User: The target is the biotin carboxyl carrier protein of acetyl-CoA carboxylase from Oscillospiraceae.

Target sequence: MSELNFTPDSIRDLIELVSEKHLSSFKIEQGDFKLEIQGEQRQATPVPAAVGAAPILQEIPQGAPQKPAGREVKSPIVGTFYSRPAPEKPAFAPVGSQVKKGDTLYIIESMKLMNEVASEFDGVVAEYYVQDGDPVEYGQPILRLE

Starting minibinder: MLDEIYKELHEGIKIIQEAFGGKKNYYYYRKLANYYEDSYYFLMYILENYGDKMSEEDRKDLIKGILEVFKMYRFQIKKIKKIKAKLAAQ

Predicted structure:
């Protein structure tokens, strides 16, 4: 096994980088600095939803079909999209395939880690909006289930 | 060792996403861009100083990781440029 030897300068640089990352997280974890996240939460302004909701409600069953175009499955993290576990393997859920809740649909690679995204619903894969190797952002629609 | 480094860098991405609560404004993309830039330099530092001490397979994997990080940095910069262009057009 090769031994990884850090010089004093490289260790200092590594510590500084890790400290900068941890200082950001550390501020979040130190209670008072959750106010910085709470400042972002402060921008999560008052919930307008129920405000002045005169109970007209339509009484139209809004629990009726969620149709317009089925359901979009969105990326849970920024990263790179892949429809298959490896280049030589078949796609998890090709267009037209039937999937069940819990079935793996695709992965998002982030920092060399493969994040599997499972279906939250039963359905048929109608289309993909992205291709293997495409960068995607948090919340980006990836595919549609019918 | 590389696996642990990747895990820590990935956790930083998740922390940034959660901190912005799903908002994807200029500050979100700037924070991500800065993070990918820092991750790039950190991984380049590892390659430059420890690349000869790791297996060839690990070194190739690290190079792929560096390239991925750089591409993701560019992706955030593209988002920032789009935001600036929209503001300038108003």
């Amino acid at each position: 096994m090769s031994e990884l030897n850090f010089t004093p300068d490289s260790i200092r640089d590594l510590i500084e980088l890790v400290s900068e990352k941890h200082l950001s997280s550390f501020k979040i974890e130190q209670g008072d600095f959750k106010l910085e996240i709470q400042g972002e939460q402060r921008q999560a302004t008052p919930v307008p939803a129920a405000v002045g909701a005169a109970p007209i409600l339509q009484e139209i069953p809004q629990g009726a079909p969620q149709k317009p175009a089925g359901r979009e499955v969105k990326s849970p993290i920024v990263g790179t999209f892949y429809s298959r576990p490896a280049p030589e393997k078949p796609a998890f859920a090709p267009v037209g395939s039937q999937v069940k809740k819990g079935d793996t649909l695709y992965i998002i690679e982030s920092m060399k880690l493969m994040n599997e995204v499972a279906s939250e619903f039963d359905g048929v894969v109608a289309e993909y909006y992205v291709q293997d190797g495409d960068p995607v952002e948090y919340g980006q629609p990836i595919l549609r289930l019918e | 060792m590389l696996d642990e480094i990747y895990k820590e860098l990935h956790e930083g991405i998740k922390i940034i996403q959660e901190a912005f609560g799903g908002k994807k404004n200029y500050y979100y993309y700037r924070k991500l861009a800065n993070y990918y830039e820092d991750s790039y330099y950190f991984l380049m530092y590892i390659l430059e100083n420890y690349g000869d001490k790791m297996s060839e397979e690990d070194r190739k994997d690290l190079i792929k990781g560096i390239l991925e990080v750089f591409k993701m940095y560019r992706f955030q910069i593209k988002k920032i440029k789009k935001i600036k262009a929209k503001l300038a057009a108003q």

Advisor: All structures and binding outcomes here are computed predictions, not measurements.

User: The binder's Ser39, in helix 2, grazes target Met111, and its Phe75, in helix 3, rests on target Pro135, Val136 and Glu137. Would S39Q with F75Y compromise the hold?

Advisor: Yes, severely: the prediction finds no reliable pose. Both side chains grow and may crowd the interface, but their effects can't be separated.

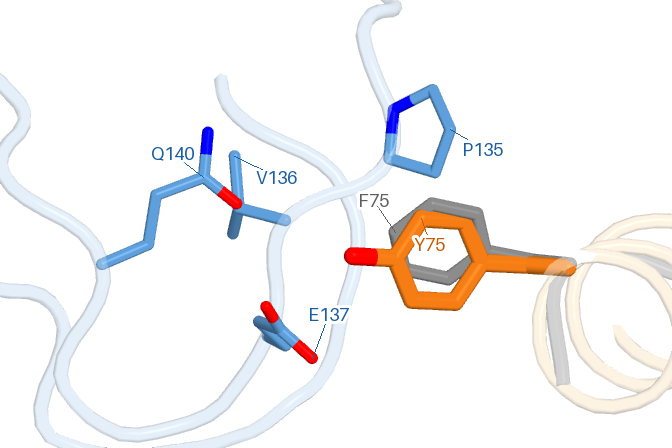
F75Y near target Pro135, Val136 and Glu137, with the old side chain gray, the new one orange and target residues blue. Each close-up shows one of several predicted models, with close polar atoms joined by dashes; only those that persist from model to model count as bonds in the text.

User: Binder Tyr6, in helix 1, touches target Met111, Lys112 and Leu113, while Lys79, in helix 3, forms a salt bridge with target Glu137. Should Y6K with K79R bind worse than the baseline?

Advisor: Yes, it should bind far worse, with no clear placement. Arginine keeps the charge, so the likelier problem is trading an aromatic ring for a positive charge beside target Lys112.

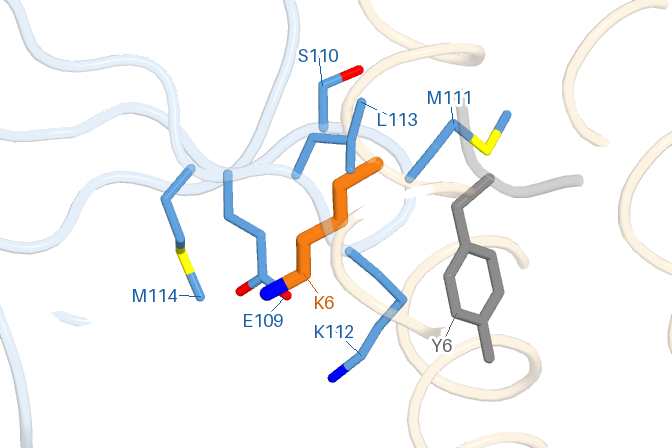
Y6K beside target Met111, Lys112 and Leu113.

User: Would L9F with M72H strengthen the grip? Binder Leu9, in helix 1, meets target Met111, and Met72, in helix 3, covers target Gly79 and Pro135.

Advisor: No, the predicted grip is much weaker and the pose uncertain. Rigid rings may fit poorly where more adaptable chains sit.

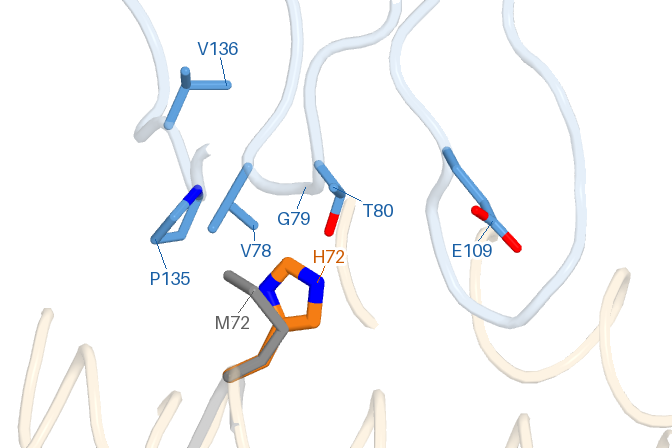
M72H near target Gly79 and Pro135.

User: Binder Lys53, in helix 2, brushes target Glu3, and Glu68, in helix 3, sits near the like-charged target Glu109. Would K53N with E68K bind any differently?

Advisor: Yes, far more weakly in the model, without a settled pose. Reversing the charge looks helpful on paper, so the contacts don't explain this.

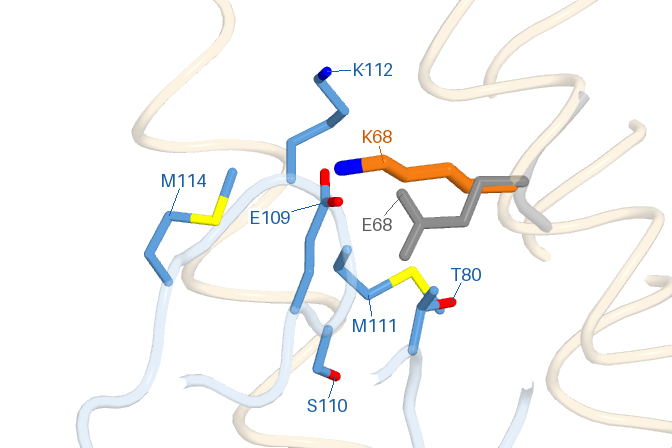
E68K near target Thr80, Glu109 and Lys112.

User: Binder Ile13, in helix 1, lies against target Ile77 and Met111, and Lys24, in a loop, hydrogen-bonds to the backbone of target Tyr138. Tell me what I13Q with K24Y does to affinity.

Advisor: It lowers predicted affinity sharply, leaving no dependable pose. Polar glutamine may suit that greasy patch badly, though the loop edit could contribute.

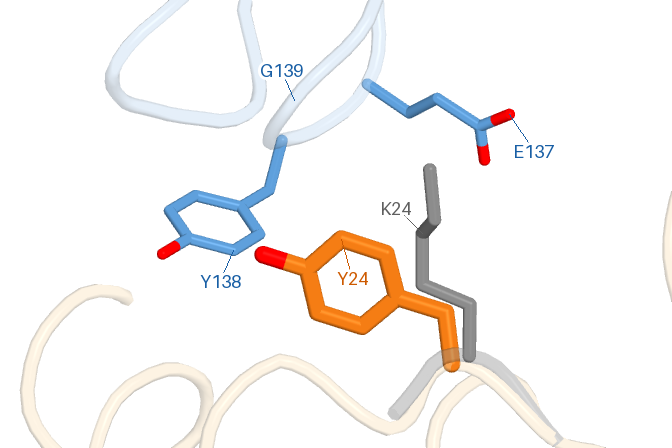
K24Y beside target Glu137 and Tyr138.

User: Would E8R with Y36N compromise the hold? Binder Glu8, in helix 1, has no steady partner, while Tyr36, in helix 2, leans on target Met111.

Advisor: Yes, the modelled hold is far poorer, with no convincing placement. Asparagine is plausibly too small and polar to replace the ring against that methionine.

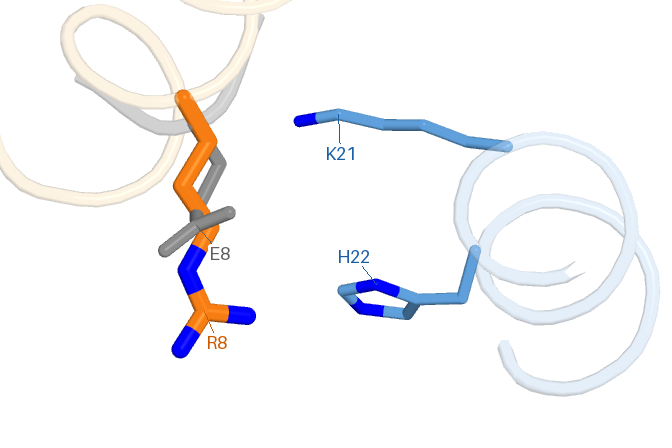
E8R with target Lys21 and His22.

User: This candidate combines I13V, E68Q and F75S, at binder positions facing the target's Ile77 and Met111, its Glu109, and its Pro135 to Glu137, respectively. Should it bind worse than the baseline?

Advisor: Yes, much worse binding is expected, and the pose is unresolved. Shrinking two hydrophobic side chains may cost more than easing charge repulsion returns.

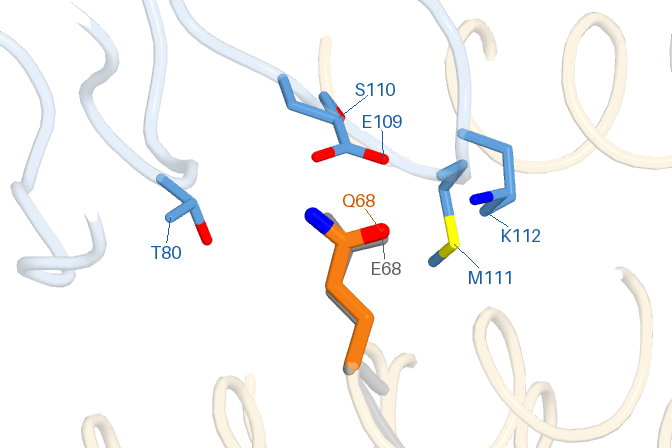
E68Q near target Thr80 and Glu109.

User: In binder helix 2, Leu32 skims target Val78 and Phe42 presses on target Leu14. Would L32F with F42W strengthen the grip?

Advisor: No, the computed grip weakens greatly, and no clear pose emerges. There may be too little room for the added bulk.

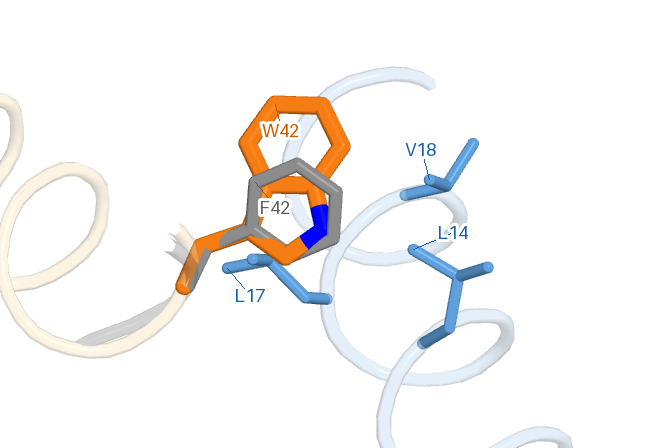
F42W near target Leu14, Leu17 and Val18.

User: Binder Ile15, in helix 1, makes no lasting target contact, and Gln76, in helix 3, just reaches target Val78. Would I15V with Q76K bind any differently?

Advisor: Yes, it is predicted to bind much more weakly, with no trustworthy pose. Such slight contacts don't explain it, though a charge beside target Val78 could be costly.

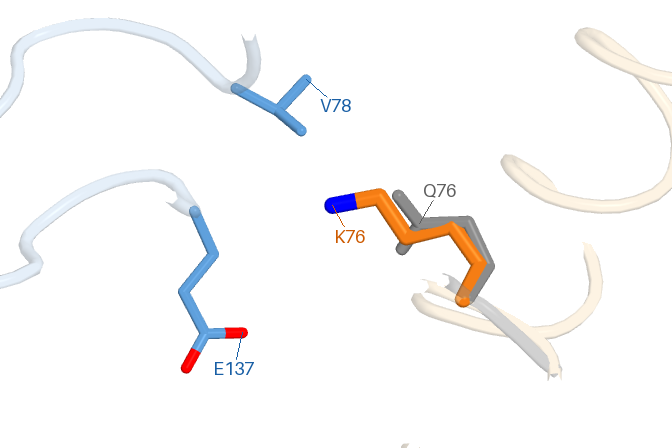
Q76K near target Val78 and Glu137.

User: Binder Gln17, in helix 1, hydrogen-bonds to the target backbone at Pro76 and Val78 and touches target Ile77 and Tyr138. Binder Lys24 and Lys79 engage target Tyr138 and Glu137, respectively. What do Q17L, K24Q and K79R do to affinity?

Advisor: Predicted affinity falls steeply, with no reliable placement. Leucine's side chain cannot make glutamine's hydrogen bonds, which is one plausible cause.

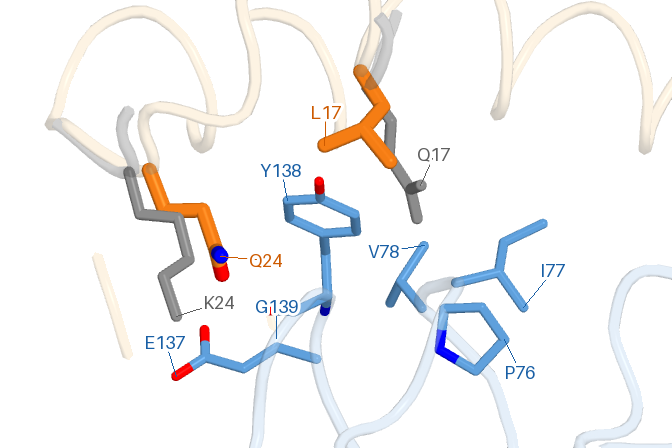
K24Q and Q17L near target Pro76, Val78 and Tyr138.

User: Would R30L, V69A and K84L compromise the hold? Binder Val69, in helix 3, contacts target Met111, while Arg30, in helix 2, and Lys84, in helix 3, have no steady target partners.

Advisor: Unlikely; the predicted hold tightens greatly, and this candidate becomes the baseline. Ala69 only grazes target Met111, and neither leucine makes steady target contact. The pose shifts: binder Ile63 gains target Phe6, and binder Glu68 touches target Met111 and hydrogen-bonds to its backbone, while binder Tyr6, His10 and Tyr35 lose that methionine. The smaller alanine may let the binder reseat, but no edit is tested alone.

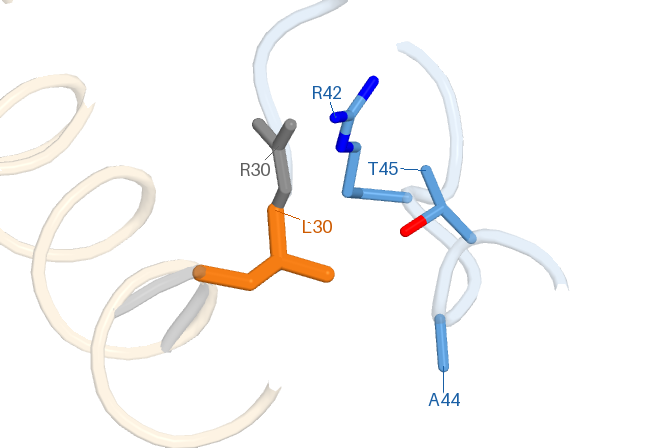
R30L with target Arg42, Ala44 and Thr45.

User: Binder Leu9 and Ile13 still touch target Met111, the latter also target Ile77. Should L9H with I13A bind worse than this baseline?

Advisor: Yes, far worse by prediction, with no definite pose. Together they probably strip hydrophobic cover from that patch.

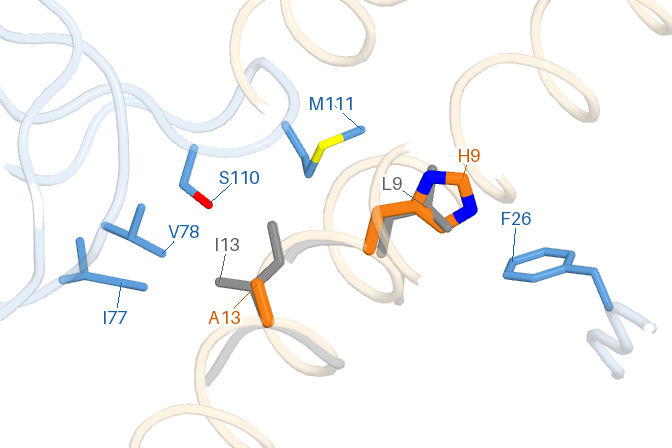
I13A and L9H near target Ile77 and Met111.

User: Would L9R with K14I strengthen the grip? In binder helix 1, Leu9 meets target Met111 and Lys14 meets target Ile77.

Advisor: Yes, predicted binding strengthens, and both edits join the baseline. Each new residue keeps its predecessor's partner, although the pose shifts and binder Ile13 loses target Ile77. Isoleucine may suit that nonpolar neighbour better than lysine does, while arginine's long stem can still lie along the methionine.

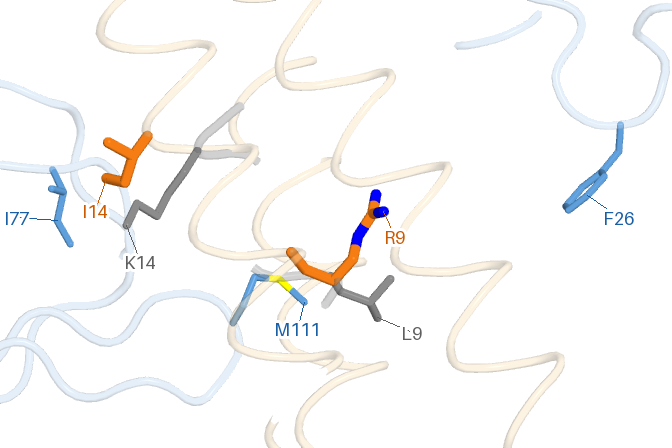
L9R and K14I near target Ile77 and Met111.

User: Binder Tyr6 now rests on target Lys112, and binder Leu84 has no regular target contact. Would Y6Q with L84F bind any differently?

Advisor: Yes, modelled binding is far weaker and the placement doubtful. As with Y6K, losing the ring may be responsible, though again a second edit comes along.

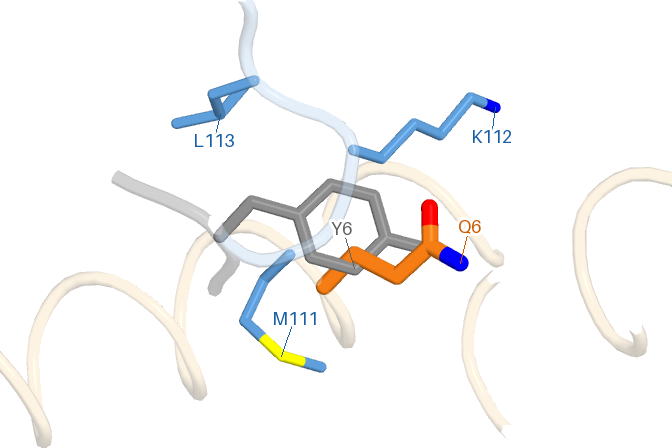
Y6Q beside target Met111, Lys112 and Leu113.

User: Binder Lys24 touches target Glu137 and bonds to the backbone of target Tyr138, while Glu37, in binder helix 2, has no steady partner. Tell me what K24L with E37R does to affinity.

Advisor: It raises predicted affinity, and both edits carry forward. Leu24 keeps the Glu137 contact without the hydrogen bond, and Arg37 finds no steady partner. In the shifted pose, binder His10 regains target Met111, binder Leu32 settles on target Val78, and binder Glu68 trades hydrogen bonds to the target's Met111 and Lys112 backbone for one to its Thr80. The gain may come from this reseating.

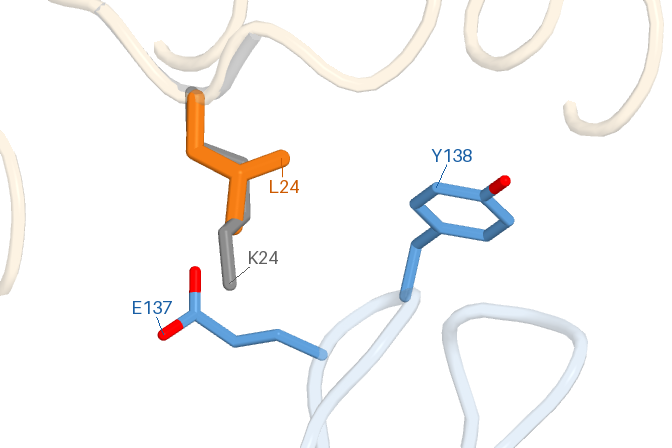
K24L beside target Glu137 and Tyr138.

User: In binder helix 3, Ile63 touches target Phe6 and Ile11, and Phe75 covers target Pro135, Val136 and Glu137. Would I63V with F75Y compromise the hold?

Advisor: Yes, the predicted hold loosens, so the baseline stays. Val63 keeps both partners, while Tyr75 gains a hydrogen bond to target Glu137 but loses target Val136. The new bond may not repay poorer packing at one or both positions.

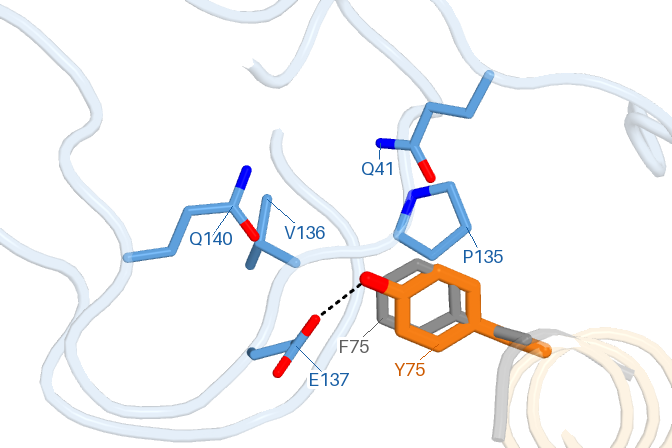
F75Y near target Pro135, Val136 and Glu137.

User: Binder His10, in helix 1, hydrogen-bonds to target Ser110 and touches target Met111 and Leu113. Binder Tyr6 and Tyr36 meet target Lys112 and Met111, respectively. Should Y6Q, H10F and Y36R together bind worse than the baseline?

Advisor: Yes, they should bind far worse, and no firm pose appears. Losing a hydrogen bond and both tyrosines probably disrupts the fit around target Met111.

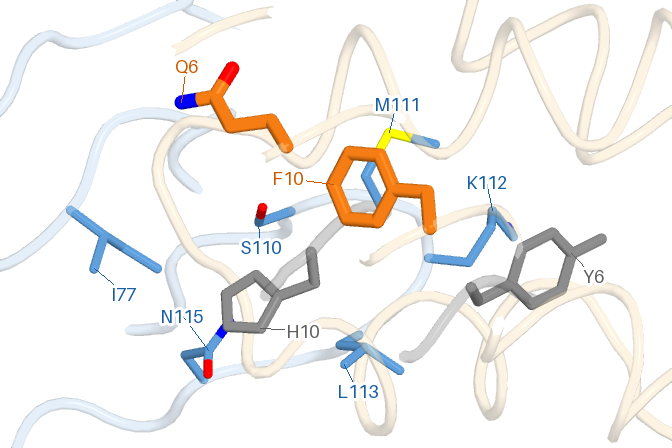
H10F and Y6Q near target Ser110, Met111, Lys112 and Leu113.

User: Binder Tyr40, in helix 2, rests on target Ile15. Lys71, in helix 3, lies along target Ile37 and hydrogen-bonds to the target's Thr80 and Gly133 backbone. Would Y40F with K71T strengthen the grip?

Advisor: No, the predicted grip weakens. Phe40 only brushes target Ile15, and Thr71 has no steady target contact, probably being too short. As the pose shifts, binder His10 loses target Met111, and binder Glu68 leaves target Thr80 for the backbone of target Met111 and Lys112. Either edit could contribute.

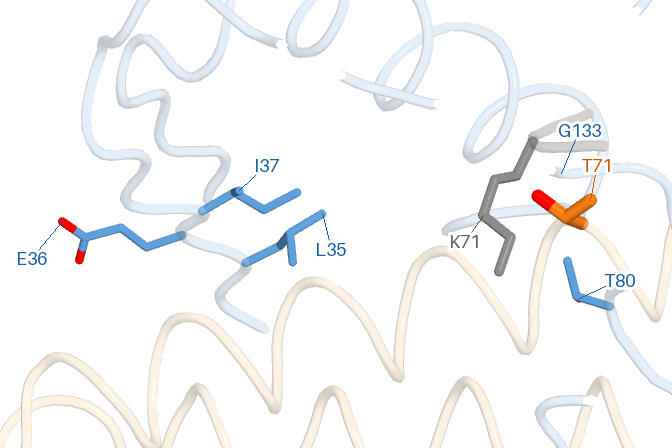
K71T near target Ile37, Thr80 and Gly133.

User: Which design is best overall, and what does this target want?

Advisor: The best carries L9R, K14I, K24L, R30L, E37R, V69A and K84L. It is predicted to bind far better than the start, with a confidently modelled interface.

Final design: MLDEIYKERHEGIIIIQEAFGGKLNYYYYLKLANYYRDSYYFLMYILENYGDKMSEEDRKDLIKGILEAFKMYRFQIKKIKKILAKLAAQ

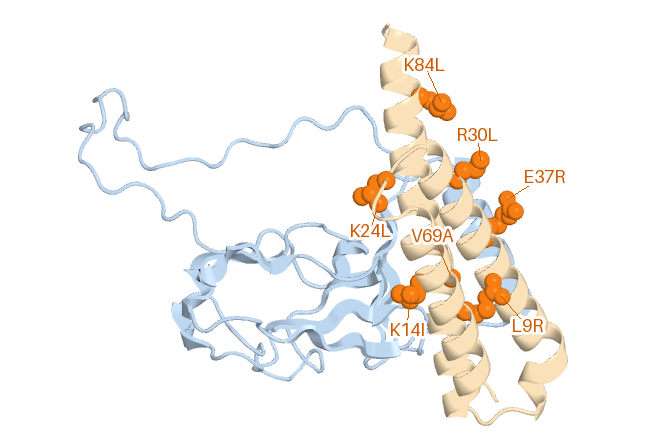
The final complex, with the target pale blue, the binder pale orange and the changed side chains as orange spheres.

The predictions favor surrounding target Met111 and its neighbours with rings and long carbon chains, from binder Tyr6, Arg9, His10, Ile13 and Tyr36, with room for a small Ala69. Target Ile77 suits a hydrophobic partner at binder position 14, with Gln17 bonding to the adjacent target backbone.

Along binder helix 3, they favor nonpolar Met72 and Phe75 over target Pro135, Ile63 against target Phe6 and Ile11, Glu68 and a long Lys71 bonding to target Thr80, and Lys79 pairing with target Glu137.

They disfavor candidates that remove the binder's rings at 6 or 36, make 13 smaller or polar, remove the acid at 68, shorten 71 or replace Phe75. Because every candidate combines edits, these preferences for individual positions remain inferences.